User: What surface does this antibody Fv cover on adenosylcobinamide kinase from Myxococcia?

Target sequence: MFTFVSGGLRSGKSNYALRRASELGAPPWLYVAPEIEGDDDLKARLARHRRDQDAIWRLKDAPEHLEHALDPELVDGHGAMVLDRFSLWLSGRLAAAPGVGDRALLDEVERLANRLYHCSIPVVLVTTEVGLGFLPAHVPDRRLVNVVGIANQILAERAGSVVFMVSGVAQRLR

Starting design: VH: DVQLQESGPSLVKPSQTLSLTCSVTGDSITNSVVSWIRKFPGNRLEYMGYVYNKEFLLYNPSLKSRISITRDTSKNQYYLDLNSVTTEDTATYYCANIMLDYWGQGTLVTVSA VL: DIVLTQSPATLSVTPGNSVSLSCRASQSVNSQLHWYQQKSHESPRLLIKAASRRESGIPSRFSGSGSGTDFTLSINSVETEDFGMYFCQQRYRRNVTFGGGTKLEIK

The two are predicted to dock like this:
Amino acid sequence: MFTFVSGGLRSGKSNYALRRASELGAPPWLYVAPEIEGDDDLKARLARHRRDQDAIWRLKDAPEHLEHALDPELVDGHGAMVLDRFSLWLSGRLAAAPGVGDRALLDEVERLANRLYHCSIPVVLVTTEVGLGFLPAHVPDRRLVNVVGIANQILAERAGSVVFMVSGVAQRLR
Amino acid sequence: DVQLQESGPSLVKPSQTLSLTCSVTGDSITNSVVSWIRKFPGNRLEYMGYVYNKEFLLYNPSLKSRISITRDTSKNQYYLDLNSVTTEDTATYYCANIMLDYWGQGTLVTVSA
Amino acid sequence: DIVLTQSPATLSVTPGNSVSLSCRASQSVNSQLHWYQQKSHESPRLLIKAASRRESGIPSRFSGSGSGTDFTLSINSVETEDFGMYFCQQRYRRNVTFGGGTKLEIK
């Protein structure tokens, strides 16, 4: 079963996901997230626990095609996985695939949702809720908001549990 | 290669505290988290627990508040304390890595008056 | 907690014959069921990870199968060094548990 966690920036969604994963299965656990240049918060968190995380939290970079994070060679023997920063991964995919339509990328998200549904370990997927504010003026930013919003719907539909984080407080939606 | 070695007393009296040390050594010494496991004289294995920090830890519920697992990261040593032991705590005690694919040799602890 | 029930408790076999050891889980563990061997006076040794993934250095006569609640460890053409205890183990749920073990002994 996988859990879909969404929320705004600094909503506590990543910390919630780590705790939830530790409640779902026994260590070691996987933490998979994209490595984005200039993301000091992610780098600081990884660097602060690097020595210890090799022992209990196994840190991996998100692959180019995120469905491969769920390959048996990676997940077997771990009690749970956190897939963090899904919206950031999707942003990178949009940037790396100019000229590819949104439909092809959303088809990739559908395949990921299917892999999550069938994954042999519990997974907690973390994404950013988008579209609650004003639309961006810049057209590529609107495209990102739209694609992330649709991708989130695809993932939440297939999830066994859906959680929304507001200011550090978890609200179960399903 | 990483090696784990249990050490401590082989005989403990009832009602005392059993205290064991797991030392981690090898070519790639890391600040690892170890698990403690024991094997009773009937060949039954029991996972005892691990401690990473106060947020990520687990003690087997059957051991309740009798168990304490701590570590000294500067020495790569991990400690097991089991309070108020009885003869039913007689077992071979192992430390293992968190993946449970590298185990120490084990140390037999007998609880006897 | 997930209870792992192993059967039979003891299995006597003549070297050269093949055997199958059973492990049944009280709840589904998907494919996250692991097999260990422990010979006399030795530490447990991981044989099979995630139901069917043989560890490096484990002879091909060992194989695992199953998913959900029913799992099997098979040993084709048992050799004299194979005698000892076999345990299944799961960490799919938060509390790690082991099966009661199967003793493989010479007939």
């Amino acid at each position: 079963m996988f859990t879909f966690v969404s929320g705004g920036l600094r909503s506590g969604k990543s910390n919630y996901a780590l705790r939830r994963a530790s409640e779902l299965g026994a260590p070691p656990w996987l933490y998979v997230a994209p490595e984005i240049e200039g993301d000091d918060d992610l780098k600081a968190r990884l660097a602060r626990h690097r020595r210890d995380q090799d022992a209990i939290w196994r840190l991996k970079d998100a692959p180019e095609h995120l469905e491969h994070a769920l390959d048996p060679e990676l997940v077997d023997g771990h009690g749970a996985m956190v897939l963090d920063r899904f919206s950031l991964w999707l942003s990178g995919r949009l940037a790396a695939a100019p000229g590819v339509g949104d439909r092809a990328l959303l088809d990739e998200v559908e395949r990921l949702a299917n892999r999550l549904y069938h994954c042999s370990i519990p997974v907690v997927l973390v994404t950013t809720e988008v579209g609650l504010g004003f639309l961006p003026a810049h057209v590529p930013d609107r495209r990102l908001v739209n694609v992330v919003g649709i991708a989130n719907q695809i993932l939440a539909e297939r999830a066994g549990s859906v959680v929304f984080m507001v200011s550090g407080v978890a609200q179960r939606l399903r | 290669d990483v090696q784990l070695q249990e050490s401590g007393p082989s005989l403990v009296k009832p009602s005392q505290t059993l205290s064991l040390t797991c030392s981690v050594t090898g070519d790639s010494i890391t600040n690892s988290v170890v698990s403690w496991i024991r094997k009773f004289p009937g060949n039954r294995l029991e996972y005892m627990g691990y401690v990473y920090n106060k947020e990520f830890l687990l003690y087997n519920p059957s051991l309740k508040s009798r168990i304490s697992i701590t570590r000294d990261t500067s020495k790569n040593q991990y400690y097991l304390d089991l309070n108020s032991v009885t003869t039913e705590d007689t077992a071979t005690y192992y430390c293992a890595n968190i993946m449970l694919d590298y185990w120490g040799q084990g140390t037999l602890v007998t609880v006897s008056a | 907690d997930i209870v792992l029930t192993q059967s039979p408790a003891t299995l006597s076999v003549t070297p050269g014959n093949s055997v199958s050891l059973s492990c049944r889980a009280s709840q589904s563990v998907n494919s996250q069921l692991h097999w260990y061997q422990q010979k006399s006076h030795e530490s447990p040794r991981l044989l099979i990870k995630a139901a069917s993934r043989r560890e490096s250095g484990i002879p091909s006569r060992f194989s695992g199968s199953g998913s959900g609640t029913d799992f099997t460890l098979s040993i084709n053409s048992v050799e004299t060094e194979d005698f000892g205890m076999y345990f299944c183990q799961q960490r799919y749920r938060r509390n790690v548990t082991f099966g009661g073990g199967t003793k493989l002994e010479i007939k």

Model: It covers a patch made largely of loops. The heavy chain lies over target P27, P28, W29 and the stretch from D52 to W57. The light chain meets target E23 and A26, the acidic E73 and D76, and the loop from S120 to P122. Numbering is sequential along each chain, and I mark antibody residues as heavy or light. All structures and binding effects here are computed and would need confirming by experiment.

User: What does light Y92W do?

Model: This design underperforms in silico by a large margin. Light Y92, in CDR-L3, rests against target P122, but with tryptophan there is no reliable model of the complex. The larger ring may be hard to fit beside that loop, though no new contacts are available to check this. The starting design stays the baseline.

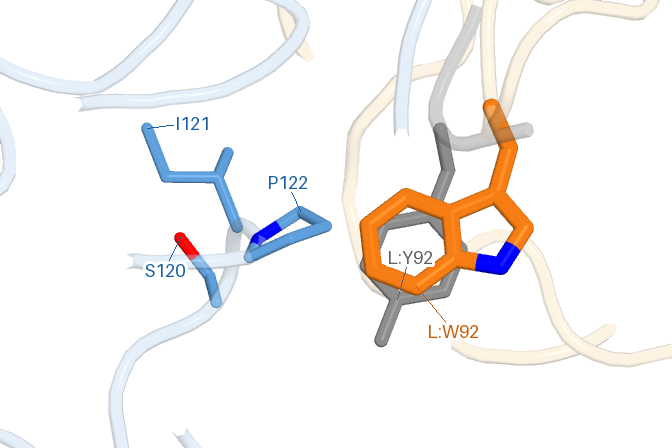
Light Y92W beside target S120, I121 and P122, with the old side chain gray, the new one orange and target residues blue. These views use one predicted model apiece and draw its polar contacts as dashes; some don't hold up in repeat predictions, and the text doesn't count them.

User: What about heavy Y50F together with light R94Y?

Model: Predicted affinity is far lower, and the pair is dropped. Heavy Y50 in CDR-H2 lies against target P27 and I56, while light R94 in CDR-L3 lies against E23. One swap removes a hydroxyl, and the other removes a positive charge next to an acid. The resulting pose is uncertain, and neither swap can be blamed separately.

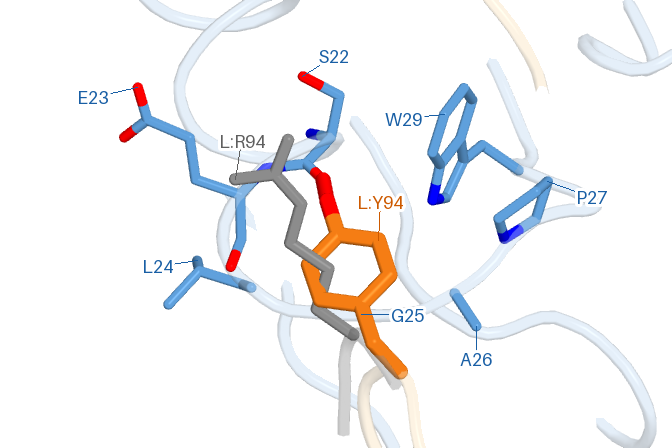
Light R94Y with the target stretch from S22 to P27, and W29.

User: How does heavy I98V fare?

Model: It is a better predicted binder and becomes the baseline. Isoleucine at this CDR-H3 position touches target P27 and P28. Valine, shorter by a carbon, keeps only P28, and light R91 also stops packing against P28. Lost contacts do not explain a gain, although a smaller nonpolar side chain may sit more easily against these rigid prolines.

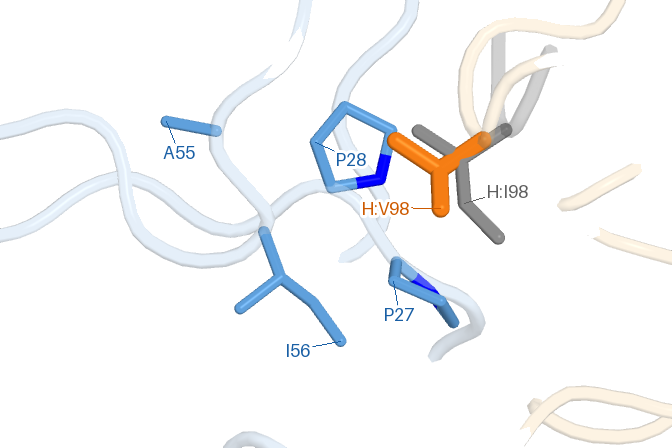
Heavy I98V with target P27, P28, A55 and I56.

User: And heavy S32V?

Model: The swap is predicted to be tolerated, with no real gain, so it is not kept. Serine and valine both merely graze target D54 from CDR-H1. Elsewhere, heavy V2 meets target R51, and heavy D27 forms a salt bridge with R50 but nears the like-charged D54. Heavy V98 loses P28, and light R91 loses a hydrogen bond to the G77 backbone. These shifts may cancel out.

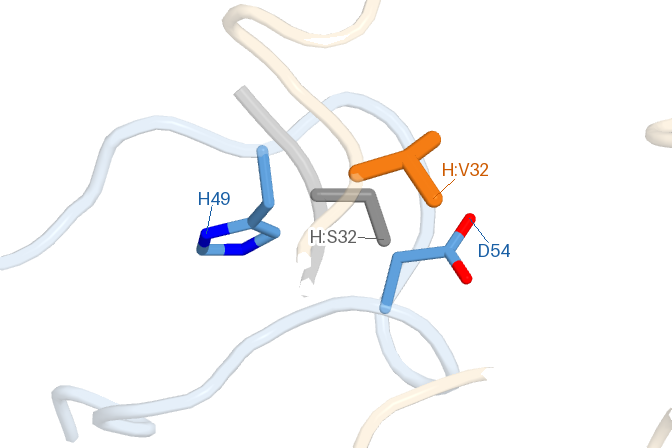
Heavy S32V near target H49 and D54.

User: What happens with heavy Y50P?

Model: It is predicted to be severely damaging, so the baseline stands. The tyrosine's ring covers target P27 and I56, and with proline no dependable pose emerges. Proline cannot reach as far, and it may also distort the antibody strand that carries it. Because this swap comes alone, it shows that the position is sensitive.

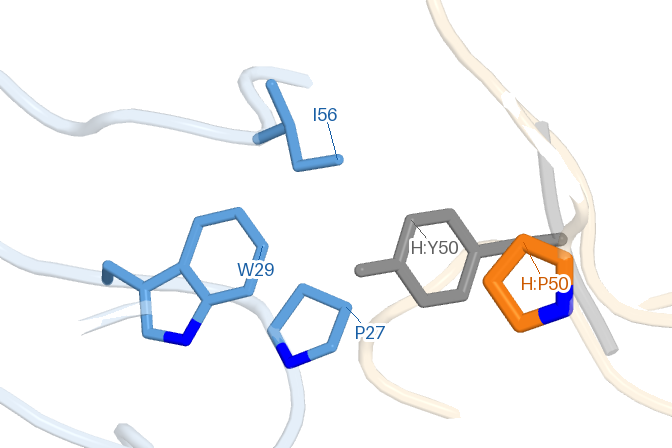
Heavy Y50P, laid onto the earlier design's pose, with target P27, W29 and I56.

User: Suppose heavy D27S is combined with light R93G.

Model: That design outperforms the baseline in silico, and both swaps carry forward. Heavy D27 in CDR-H1 only brushes target R51, and serine makes no lasting contact. Light R93 in CDR-L3 by now just skims target L24, G25 and A26, whereas glycine restores a backbone-to-backbone hydrogen bond with A26 seen in the starting design.

Heavy N97 also gains a hydrogen bond to target D54, light R91 gains one to the P27 backbone, and light Q32 packs against S120. Glycine's flexibility may help its loop settle, but the credit cannot be divided between the swaps.

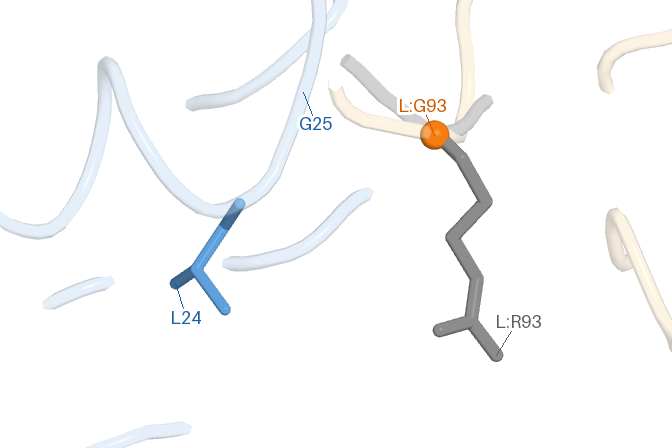
Light R93G next to target L24 and G25.

User: What is the effect of light Q32H?

Model: It makes a much poorer predicted binder and is set aside. From CDR-L1, the glutamine hydrogen-bonds to target D76, S120 and the G77 backbone, and packs against S120 and I121, linking separate target loops. With histidine, the antibody cannot be placed with confidence. A rigid ring probably cannot reproduce the reach and bonding geometry of the flexible amide.

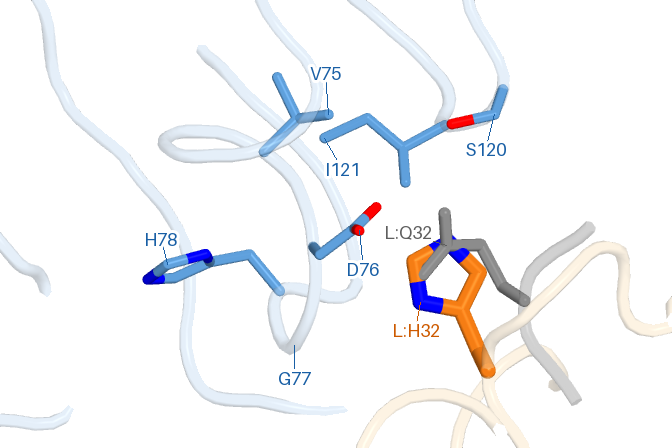
Light Q32H among target V75, D76, G77, H78, S120 and I121.

User: How about heavy Y52L?

Model: Predicted affinity is lower, and the tyrosine stays. In the baseline, this CDR-H2 residue hydrogen-bonds to target H49 and packs against H49 and I56. Leucine retains only I56, and a new contact between heavy V98 and I56 does not compensate. The site appears to reward a long aromatic side chain with a polar tip.

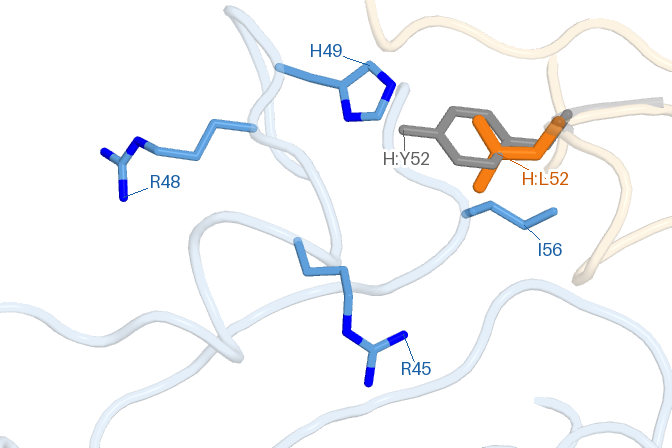
Heavy Y52L with target R45, R48, H49 and I56.

User: Does heavy Y102H change anything?

Model: Predicted affinity is essentially unchanged, as is the baseline. The tyrosine, at the end of CDR-H3, has only a glancing contact with target D54, and histidine has no consistent partner. In this pose there seems to be little to lose.

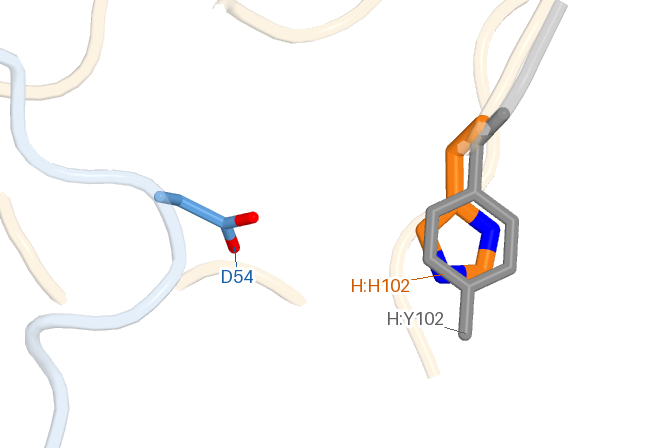
Heavy Y102H near target D54.

User: What comes of heavy Y50G with light R53W?

Model: The pair underperforms badly in silico and is discarded. Glycine strips away the ring that covers target P27 and I56. In CDR-L2, light R53 packs against target E73 and D76 and forms a salt bridge with D76, which tryptophan cannot do. No trustworthy pose results. Either loss could be responsible, although every design that replaces heavy Y50 has fared poorly.

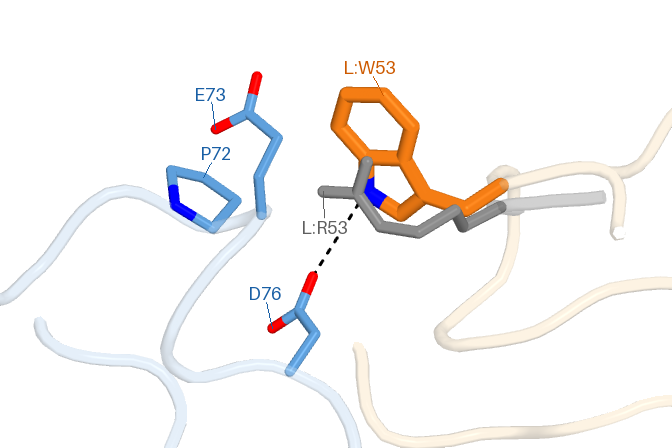
Light R53W facing target P72, E73 and D76.

User: And heavy M99A?

Model: This swap is predicted to be advantageous and joins the baseline. Methionine in CDR-H3 touches target P28, and alanine keeps that contact with just a methyl group. Heavy Y50 now also reaches target W29, while heavy N97 loses its hydrogen bond to D54. As at neighbouring heavy 98, less bulk may let the antibody seat better over the prolines.

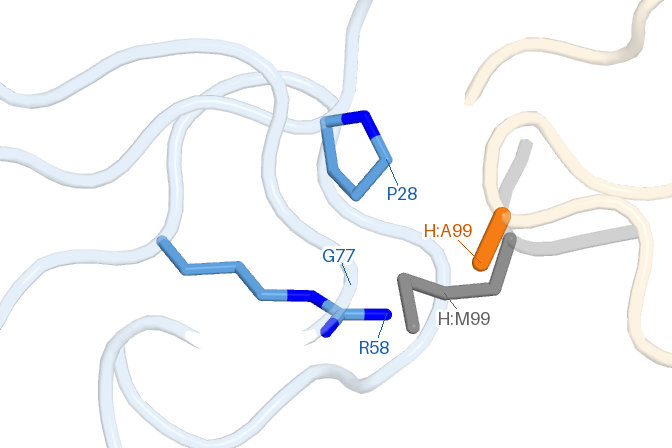
Heavy M99A with target P28, R58 and G77.

User: How does light Y92R compare?

Model: It performs on a par with the baseline in silico and is not adopted. Arginine packs against target P122 as tyrosine does, presumably through the carbon portion of its side chain. An aromatic ring therefore seems unnecessary here.

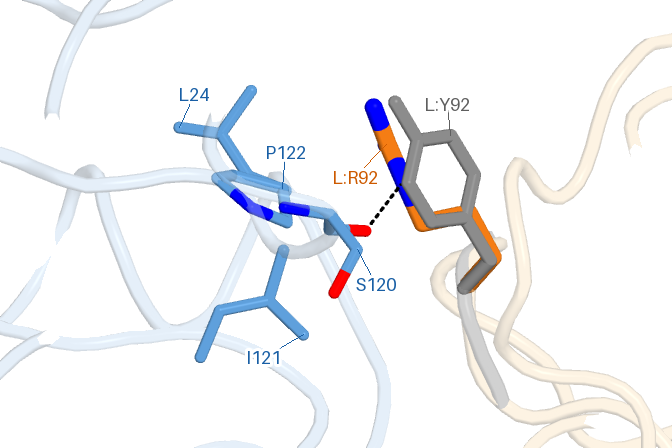
Light Y92R with target L24, S120, I121 and P122.

User: What does light R94Q do?

Model: It is an equally good predicted binder, so the baseline keeps arginine. Glutamine preserves the packing against target E23 and adds a hydrogen bond to the S22 backbone. The positive charge appears dispensable, or the new bond offsets its loss. That makes charge alone an unlikely explanation for the earlier result with light R94Y.

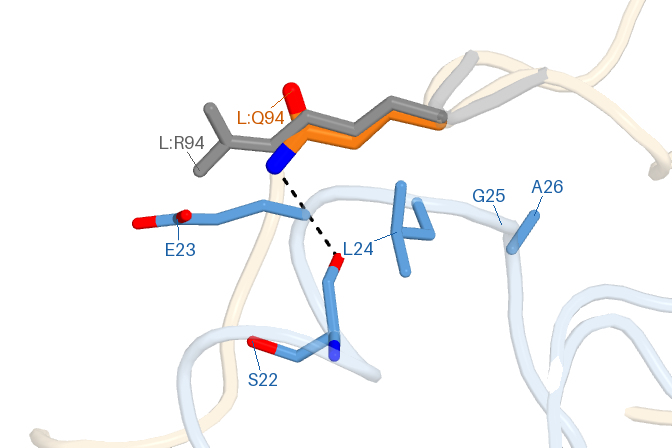
Light R94Q along the target stretch from S22 to A26.

User: And light Y92F?

Model: It is predicted to be tolerated, with no advantage, and is not carried forward. Phenylalanine rests on target P122 just as tyrosine does, so the hydroxyl seems to add little. Tyrosine, phenylalanine and arginine all serve, which suggests that tryptophan's problem is its broad, rigid shape, though it was assessed on an earlier baseline.

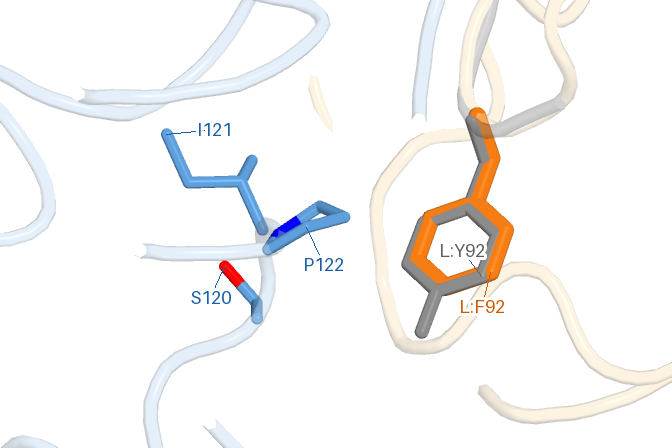
Light Y92F beside target S120, I121 and P122.

User: Which design is best overall?

Model: The one carrying heavy D27S, I98V and M99A with light R93G. It is a far better predicted binder than the starting design, and its interface is modelled with confidence.

Final design: VH: DVQLQESGPSLVKPSQTLSLTCSVTGSSITNSVVSWIRKFPGNRLEYMGYVYNKEFLLYNPSLKSRISITRDTSKNQYYLDLNSVTTEDTATYYCANVALDYWGQGTLVTVSA VL: DIVLTQSPATLSVTPGNSVSLSCRASQSVNSQLHWYQQKSHESPRLLIKAASRRESGIPSRFSGSGSGTDFTLSINSVETEDFGMYFCQQRYGRNVTFGGGTKLEIK

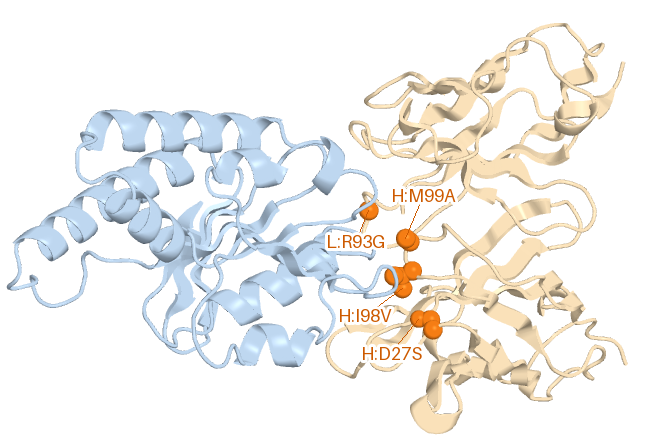
The whole final complex, with the target pale blue, the binder pale orange and side chains that differ from the start as orange spheres.

User: So what does this target want from a binder?

Model: The predictions favor aromatic side chains over its nonpolar patch and small ones against its prolines. In the final model, heavy Y50 covers target P27, W29 and I56, and heavy Y52 packs on I56 while hydrogen-bonding to the L46 backbone. Heavy F56, never varied, covers target L18, S22, W29 and W57. Compact heavy V98 and A99 meet P27 and P28.

On the light side, the predictions favor glutamine at 32 to link target D76, G77 and S120. Light R53 pairs with D76, and light R91 and G93 bond to the A26 backbone, though none of these is tested alone. Light 92 and 94 and heavy 32 and 102 allow some variation.

The changes to avoid are replacing heavy Y50, especially with proline, shortening heavy Y52 to leucine, and putting histidine at light 32 or tryptophan at light 92. Light R94Y and R53W remain suspect, since each appears only alongside a swap of heavy Y50.